Scientist: The target is a GIY-YIG nuclease family protein from Eubacteriales: MTERQKQLRDAYKAMKPPMGVYIFECLPTGKAYLGAAQDLRGRMNGTRFKLESGFYPCKSLLADWKQYGSEQFRIEVLETLAYDEKDEARTDYREDLEALRDLIAERYPEHEFLRT

The starting nanobody, numbered sequentially along its chain, is: QVQLVESGGGLVQAGGSLRLSCAASRSDLDFHLIGWYRQAPGKQRELVADIFQSGNKFYADSVKGRFTIARDNAKNTAYLQMNSLKPEDTAVYYCNAFDLYRVGGQLWGQGTQVTVSS

Structure prediction before any mutation:
């Protein structure tokens, strides 16, 4: 790894993109597909791209996407999680994001979790 | 040590109103979620309403349009305004809060009795 490559990776880690919990809700069925991500924009855009290409690990979501089309989905950020200002060195929030997702899931009786 | 302190319960006639408060004993906490559960005799505890730090709110169907939840993030305090109270709202009301970073879980209050007479 070159010094430049290391510098670019370190700068990306320091960005602290908005993180939190997002939804792909299939409006015709009412089914909520809930996900957590440390980079919300990247994860939500990546998910839409994979679904449009016809390949996504969550088969239930892919099937609903193919059957109803993207315009029948509510796609949005449900809640953000602020980075812990008292632990600025921390870089992994996976467990906290999944805990926040689980709290939100109590509001959605028909839900399925997307891969974090 | 962190404690949740509830207040505002009591006896009220049907159609009346009460305002519940829940405050935390520590000012250094950021409750990601604060809410209210209730438990009537012989029934399971049920979620009534909760509110995220962002202001994102939830209400159980049985209380929509009658109850309003709000929070003051600076004081780590939540309020439940309960209007148009019915006898079926009679229960012990428990404050519940989540702090993901400092507590790493949920906290419960001791409960406050709400009794609605006909």
């Amino acid at each position: 790894m070159t010094e430049r490559q290391k510098q670019l990776r370190d700068a990306y880690k320091a960005m602290k993109p908005p993180m939190g919990v997002y939804i792909f809700e299939c409006l015709p069925t009412g089914k909520a597909y809930l996900g957590a991500a440390q980079d919300l924009r990247g994860r939500m855009n990546g998910t839409r791209f994979k679904l449009e290409s016809g390949f996504y690990p969550c088969k239930s979501l892919l099937a609903d996407w193919k059957q109803y089309g993207s315009e029948q989905f509510r796609i949005e950020v449900l809640e953000t999680l602020a980075y812990d200002e008292k632990d600025e060195a921390r870089t992994d929030y996976r467990e906290d994001l999944e805990a926040l997702r689980d709290l939100i899931a109590e509001r959605y009786p028909e839900h399925e979790f997307l891969r974090t | 040590q962190v404690q949740l302190v509830e207040s505002g319960g009591g006896l009220v006639q049907a159609g009346g109103s009460l305002r519940l408060s829940c405050a935390a004993s520590r000012s250094d906490l950021d409750f990601h979620l604060i809410g209210w559960y209730r438990q009537a005799p012989g029934k399971q505890r049920e979620l009534v309403a909760d509110i995220f730090q962002s202001g994102n709110k939830f209400y159980a169907d049985s209380v929509k349009g009658r109850f309003t939840i709000a929070r003051d993030n600076a004081k780590n305090t939540a309020y439940l305004q309960m209007n148009s109270l019915k006898p079926e709202d009679t229960a012990v009301y428990y404050c519940n809060a989540f702090d993901l970073y400092r507590v790493g879980g949920q906290l419960w209050g001791q409960g406050t009795q709400v009794t609605v007479s006909s």

Colleague: The structures are models, so every effect on binding is a prediction rather than a measurement.

Scientist: The first trial pairs N56S in CDR2 with Y101R in CDR3. N56 hydrogen-bonds to the target's R107, while Y101 lies against its L81, D84, Y93 and D96 and bonds to its A82 backbone. What happens?

Colleague: Predicted binding is sharply reduced, and no reliable pose emerges. Serine may be too short, or arginine a poor substitute for the ring.

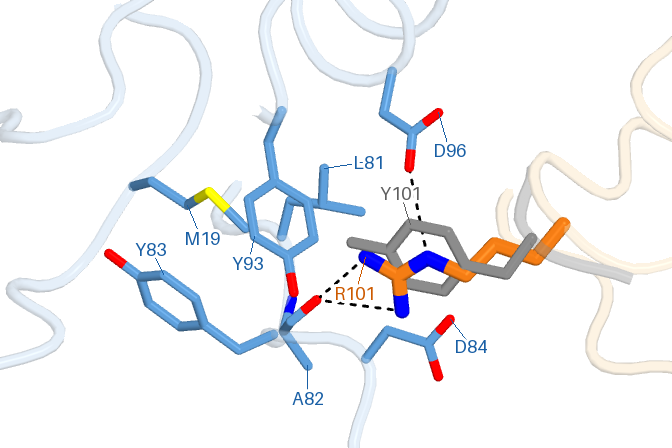
Y101R near target L81, D84, Y93 and D96, with the old side chain gray, the new one orange and the target's residues blue. Here and below, any dashes link polar atoms that lie close in one sampled model; the text follows the consensus of the predictions, so the two can differ.

Scientist: What about D50E with R102Y? D50 forms a salt bridge with target R107; R102 forms one with target D84 and touches K86.

Colleague: Computed binding drops steeply, leaving the pose uncertain. Tyrosine cannot keep a salt bridge, and glutamate's extra length may misplace the other.

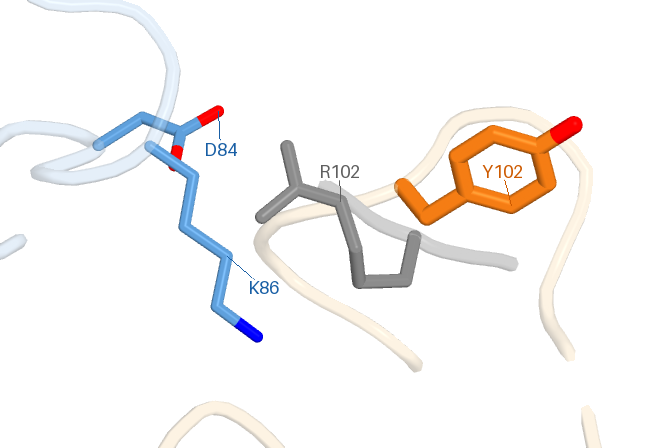
R102Y laid onto the earlier pose, beside target D84 and K86.

Scientist: And N56Y with K57W? N56 bonds to target R107, which K57 only grazes.

Colleague: That is a far poorer predicted binder, with no settled pose. Two large rings may crowd a spot suited to a small polar group.

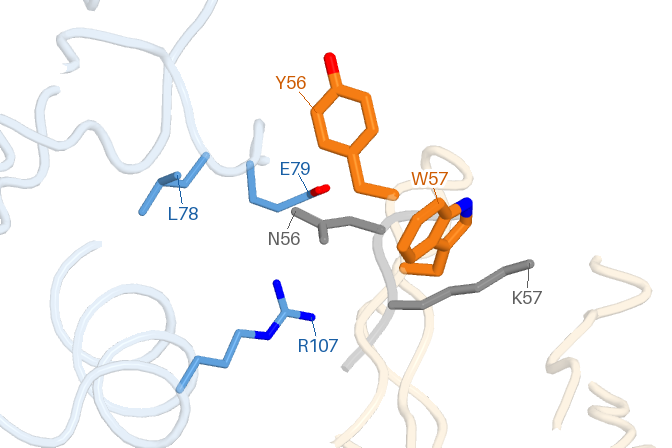
N56Y and K57W near target L78, E79 and R107.

Scientist: Suppose N56G alone removes the side chain that bonds to target R107?

Colleague: Computed binding goes down. Glycine just brushes target E79, and even the backbone bond to R107 disappears, suggesting that asparagine also holds the loop in place.

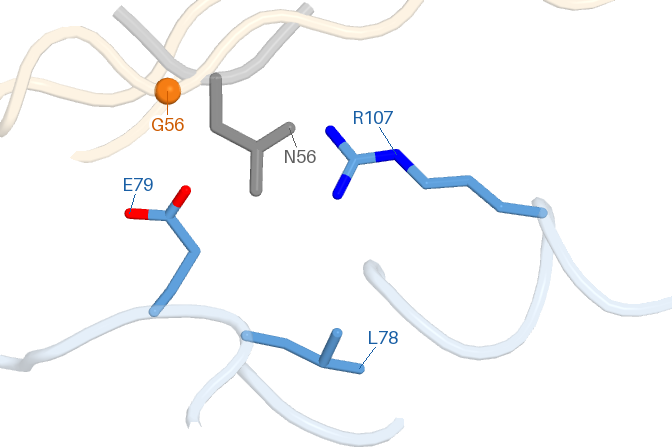
N56G with target L78, E79 and R107.

Scientist: Next come H32L in CDR1 and F58Y in CDR2. H32 rests on target L81, and F58 hardly reaches target R107.

Colleague: Predicted binding is improved, and this becomes the parent sequence. The pose shifts: L32 meets target E79 and L100, and Y58 lies against R107. The binder's Y37 and L47 reach target E106, with L47 also touching R107. S54 loses its bond to target E79, and Y101 leaves target L81 and A82. Better packing around R107 may outweigh those losses, though neither swap is isolated.

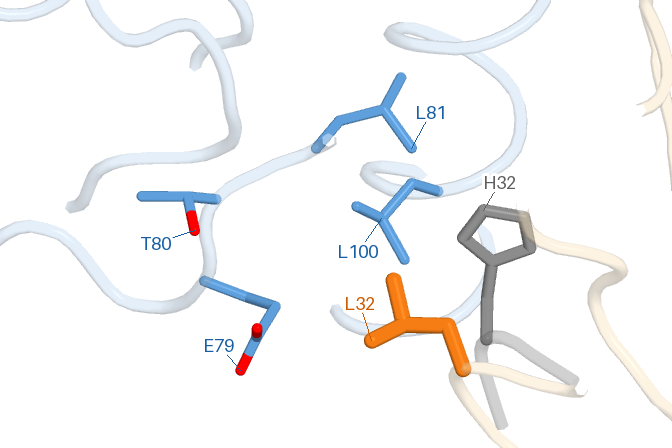
H32L among target E79, L81 and L100.

Scientist: Then L32A with N56F? L32 contacts target E79 and L100, and N56 still bonds to target R107.

Colleague: It is expected to be a much weaker binder, and no dependable pose appears. Alanine offers less nonpolar surface, and phenylalanine's ring cannot replace the hydrogen bond.

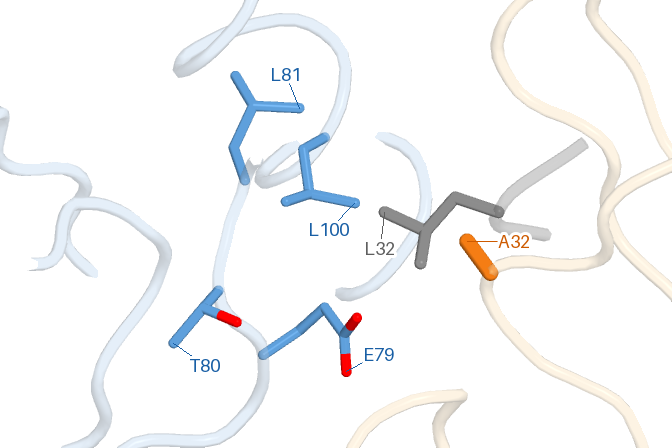
L32A near target E79, L81 and L100.

Scientist: How does L100Y fare in the binder's CDR3? That leucine only skims target L81.

Colleague: Predicted binding is greatly reduced. Tyrosine settles against target L81 and A82, but the binder's L32 loses target E79 and its V103 loses target R90. The ring may gain its contacts by displacing its neighbours.

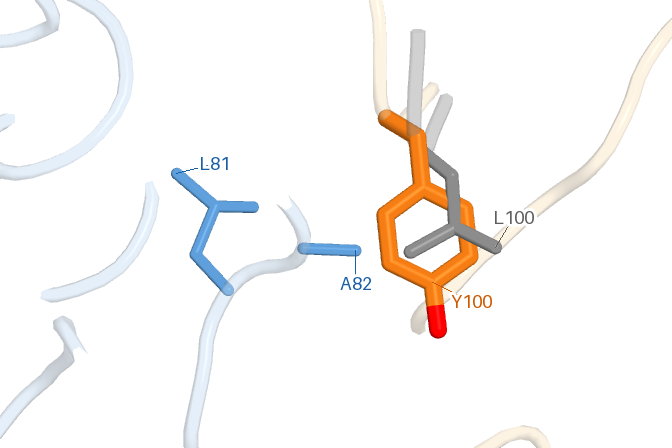
Binder swap L100Y beside target L81 and A82.

Scientist: And F98L? This CDR3 ring touches target L81, D96, A99, L100 and L103.

Colleague: Predicted binding is essentially unchanged, so the parent sequence stays. Leucine keeps target A99, L100 and L103, probably enough of the nonpolar patch. The binder's Y101 regains target A82 and D84, while its L32, V103 and G104 lose contacts.

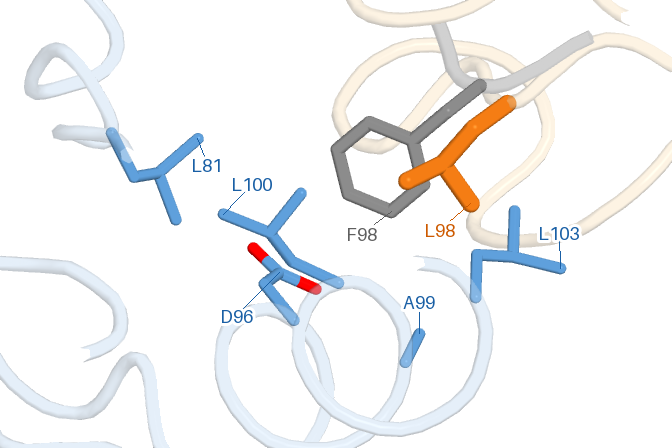
F98L with target L81, D96, A99, L100 and L103.

Scientist: What does G104R do in CDR3? The glycine's backbone hydrogen-bonds to target D96.

Colleague: Computed binding goes up, and the swap joins the parent sequence. Arginine forms a salt bridge with D96, the likely gain. S54 bonds to target E79 again, and N56 adds bonds to target L78's backbone and, through its own backbone, to R107. The binder's L32 and Y37 lose packing.

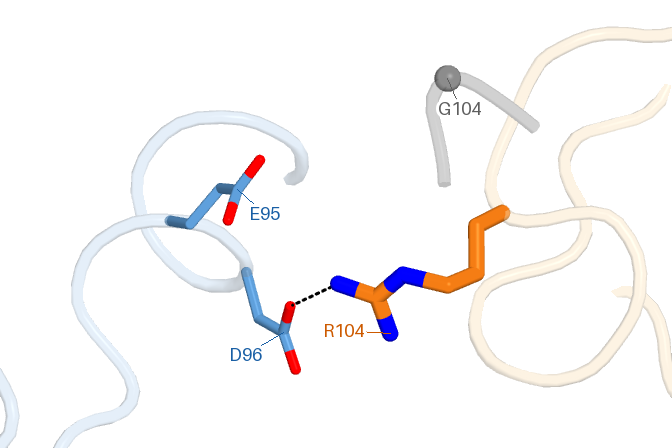
G104R near target E95 and D96, with the old binder laid onto the new pose.

Scientist: Now F98Y with V103L, both in CDR3. F98 now rests on target L103, while the binder's V103 has no lasting contact.

Colleague: This is a better predicted binder, and both swaps enter the parent sequence. Y98 sits on the same target leucine, and the binder's new L103 still has no steady partner, so the contacts don't explain the gain.

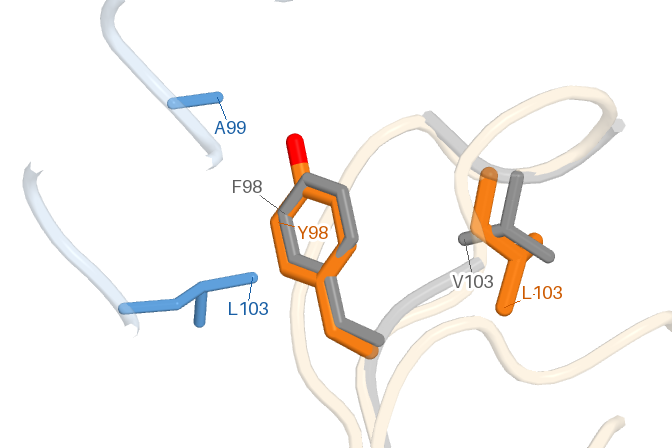
F98Y and V103L with target A99 and L103.

Scientist: What of L33I with R104E? L33 in CDR1 leans on target L103; R104 pairs with target D96, though close to the positive R90.

Colleague: Computed binding falls a long way. I33 keeps its contact, but E104 finds no stable partner, and N56 loses its backbone bond to target R107. New contacts from the binder's L32 and Y98 don't compensate. Putting a negative charge near D96 is a plausible cause, although isoleucine may contribute.

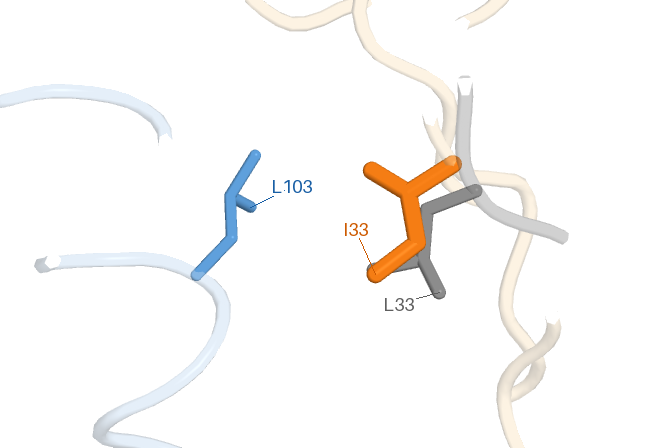
L33I beside target L103.

Scientist: And D50G with Y58R? Both old residues engage target R107, by salt bridge and packing respectively.

Colleague: Predicted binding is heavily reduced, with no trustworthy pose. Removing an acid and adding a positive charge probably makes this region inhospitable to R107.

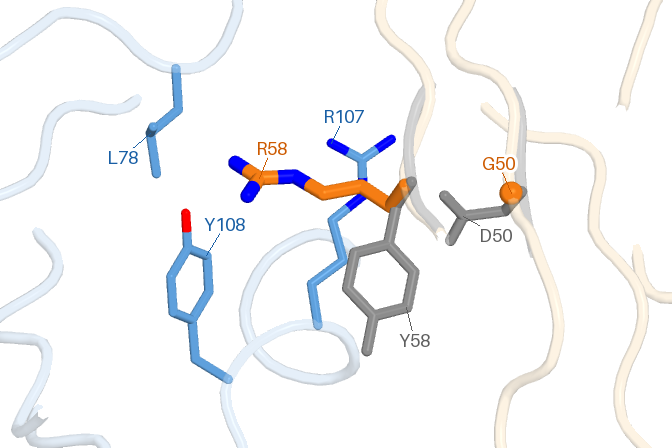
Y58R and D50G laid onto the earlier pose, near target L78, R107 and Y108.

Scientist: How about K57I, where the lysine only brushes target R107?

Colleague: Computed binding stays about level, and the swap isn't kept. Isoleucine makes equally faint contact, so this side chain seems to contribute little.

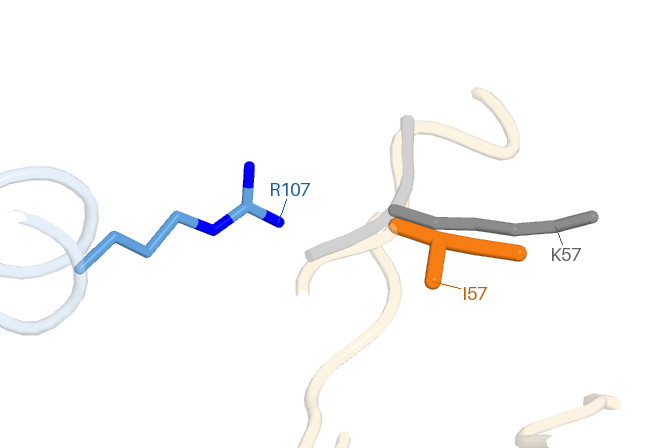
K57I near target R107.

Scientist: What about N56Y by itself? N56 now bonds to target E79, R107 and the L78 backbone.

Colleague: The variant is expected to be a far weaker binder and has no convincing pose. Here tyrosine alone does the damage, probably because its ring cannot reproduce the compact amide's hydrogen bonds.

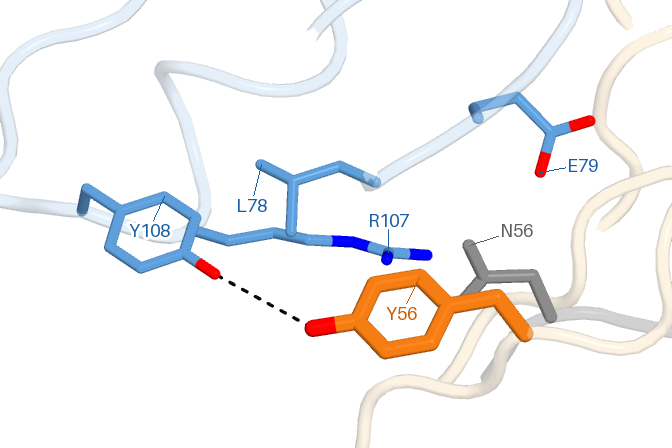
N56Y among target L78, E79, R107 and Y108.

Scientist: Take L33F with Y101N. L33 touches target L103, and Y101 by now has no regular partner.

Colleague: Predicted binding is about unchanged, and the parent sequence stands. F33 keeps that contact and N101 stays free. The binder's L32 gains target L81 and L100, and F52 gains target L103, perhaps offsetting the loss of N56's backbone bond to R107.

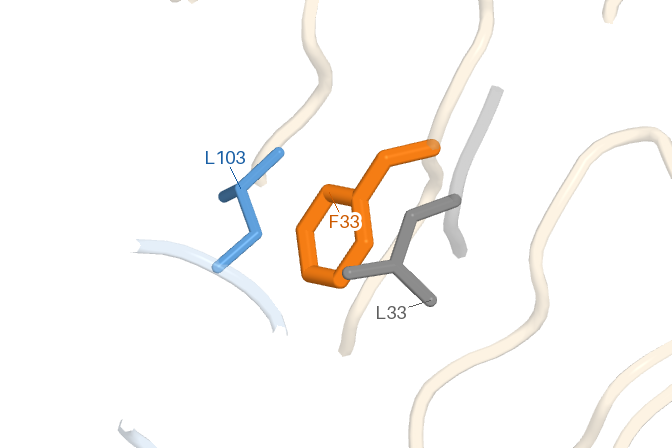
L33F against target L103.

Scientist: And L32W with L33I? L32 now lightly touches target L100 and L103, while L33 sits against the latter.

Colleague: That gives a much poorer predicted binder. W32 reaches target L81 and L100, and Y98 and Y101 add contacts, but I33 nearly loses target L103 and N56's backbone bond to R107 goes. Tryptophan's bulk or isoleucine's branching may disturb the fit.

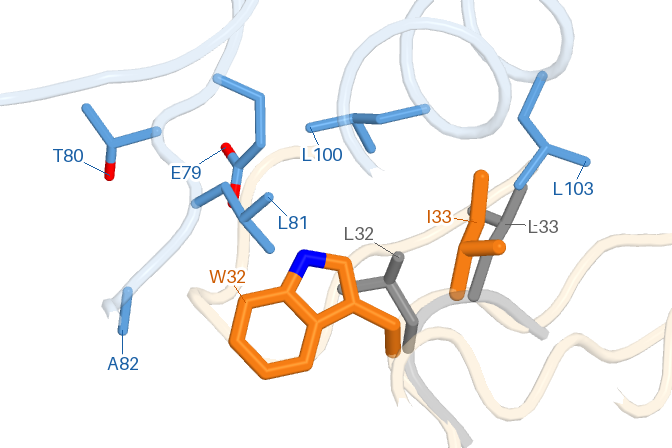
L32W and L33I near target E79, L81, L100 and L103.

Scientist: What happens with F52Y and S54L in CDR2? F52 nestles among target E79, L100, I104 and R107, and S54 hydrogen-bonds to E79.

Colleague: Computed binding goes far down, and the pose is unresolved. Leucine cannot make serine's side-chain bond, and tyrosine may push a hydroxyl into a snug, partly nonpolar site.

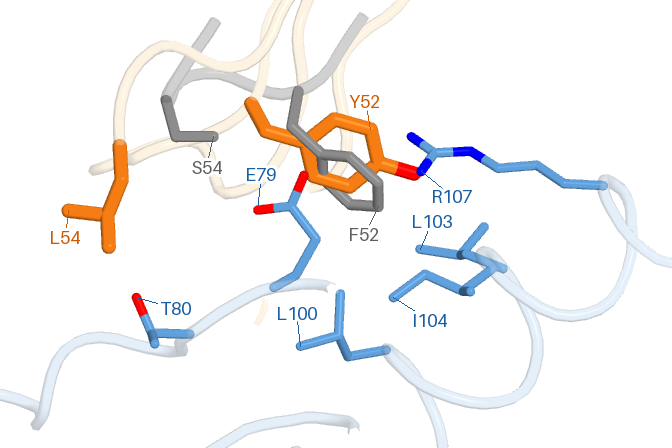
F52Y and S54L with target E79, L100, I104 and R107.

Scientist: And F52V with Y98W? F52 occupies that same site, and Y98 lies on target L103.

Colleague: Predicted binding is strongly reduced, without a credible pose. Valine may leave a gap, or tryptophan may be too large.

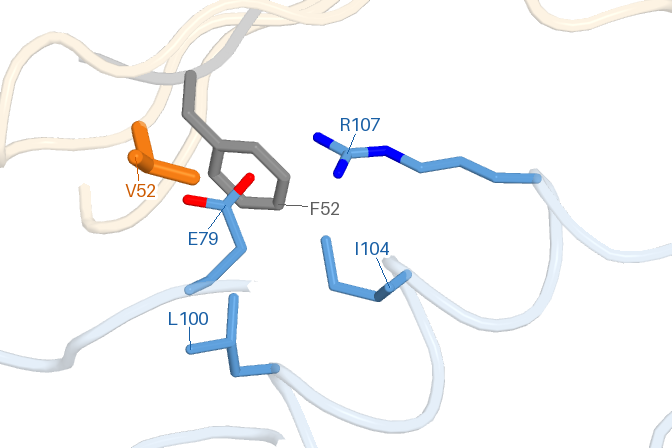
F52V among target E79, L100, I104 and R107.

Scientist: What about N56T with Y98F? N56 links target L78, E79 and R107, while Y98 contacts target L103.

Colleague: This is expected to be a much weaker binder, again with no reliable pose. Phenylalanine at 98 gave a pose in earlier designs, so suspicion falls mainly on threonine, which is shorter than asparagine and lacks its amide.

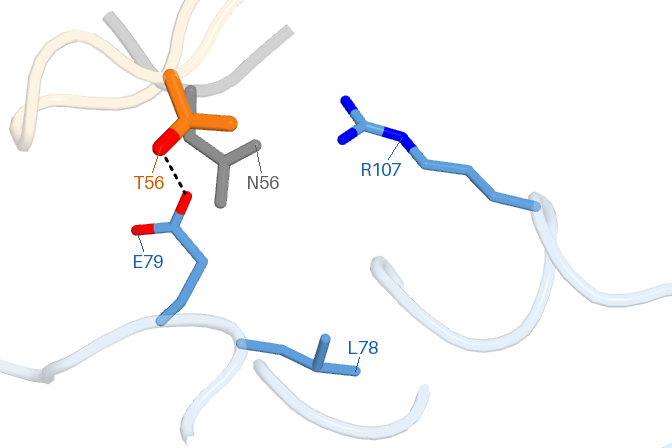
N56T near target L78, E79 and R107.

Scientist: Which design is best overall?

Colleague: The parent sequence carrying H32L, F58Y, F98Y, V103L and G104R. It is a far better predicted binder than the start, with a confidently modelled interface: QVQLVESGGGLVQAGGSLRLSCAASRSDLDFLLIGWYRQAPGKQRELVADIFQSGNKYYADSVKGRFTIARDNAKNTAYLQMNSLKPEDTAVYYCNAYDLYRLRGQLWGQGTQVTVSS

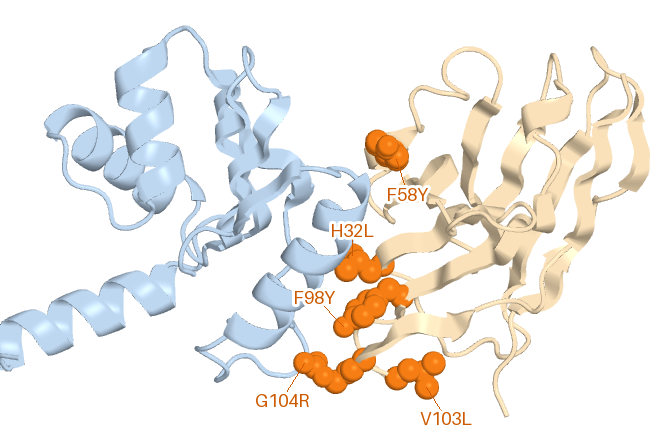
The whole final complex, with the target pale blue, the binder pale orange and the side chains that differ from the start as orange spheres.

Scientist: So what does this target want from a binder?

Colleague: The predictions favor surrounding target R107 with an acid at binder position 50, packing from L47 and Y58, and hydrogen bonds from N56. That asparagine also reaches target L78 and E79, and every variant replacing it fares worse. Beside it, S54 offers target E79 a small hydrogen-bond donor.

The target's helical patch of L100, L103 and I104 suits nonpolar side chains: phenylalanine at binder position 52, leucine or phenylalanine at 33, and tyrosine at 98, where leucine is tolerated in an earlier design. Target D96 favors arginine at binder position 104, despite nearby R90. Binder positions 57 and, in the final pose, 101 look more forgiving.

The predictions argue against replacing N56 or putting tyrosine at binder position 100. With less certainty, since these swaps come in pairs, they also discourage positive charge beside target R107, negative charge beside target D96, changes to F52, tryptophan at 32 and isoleucine at 33. Extra contacts from a bigger side chain don't reliably improve predicted binding when existing ones are lost.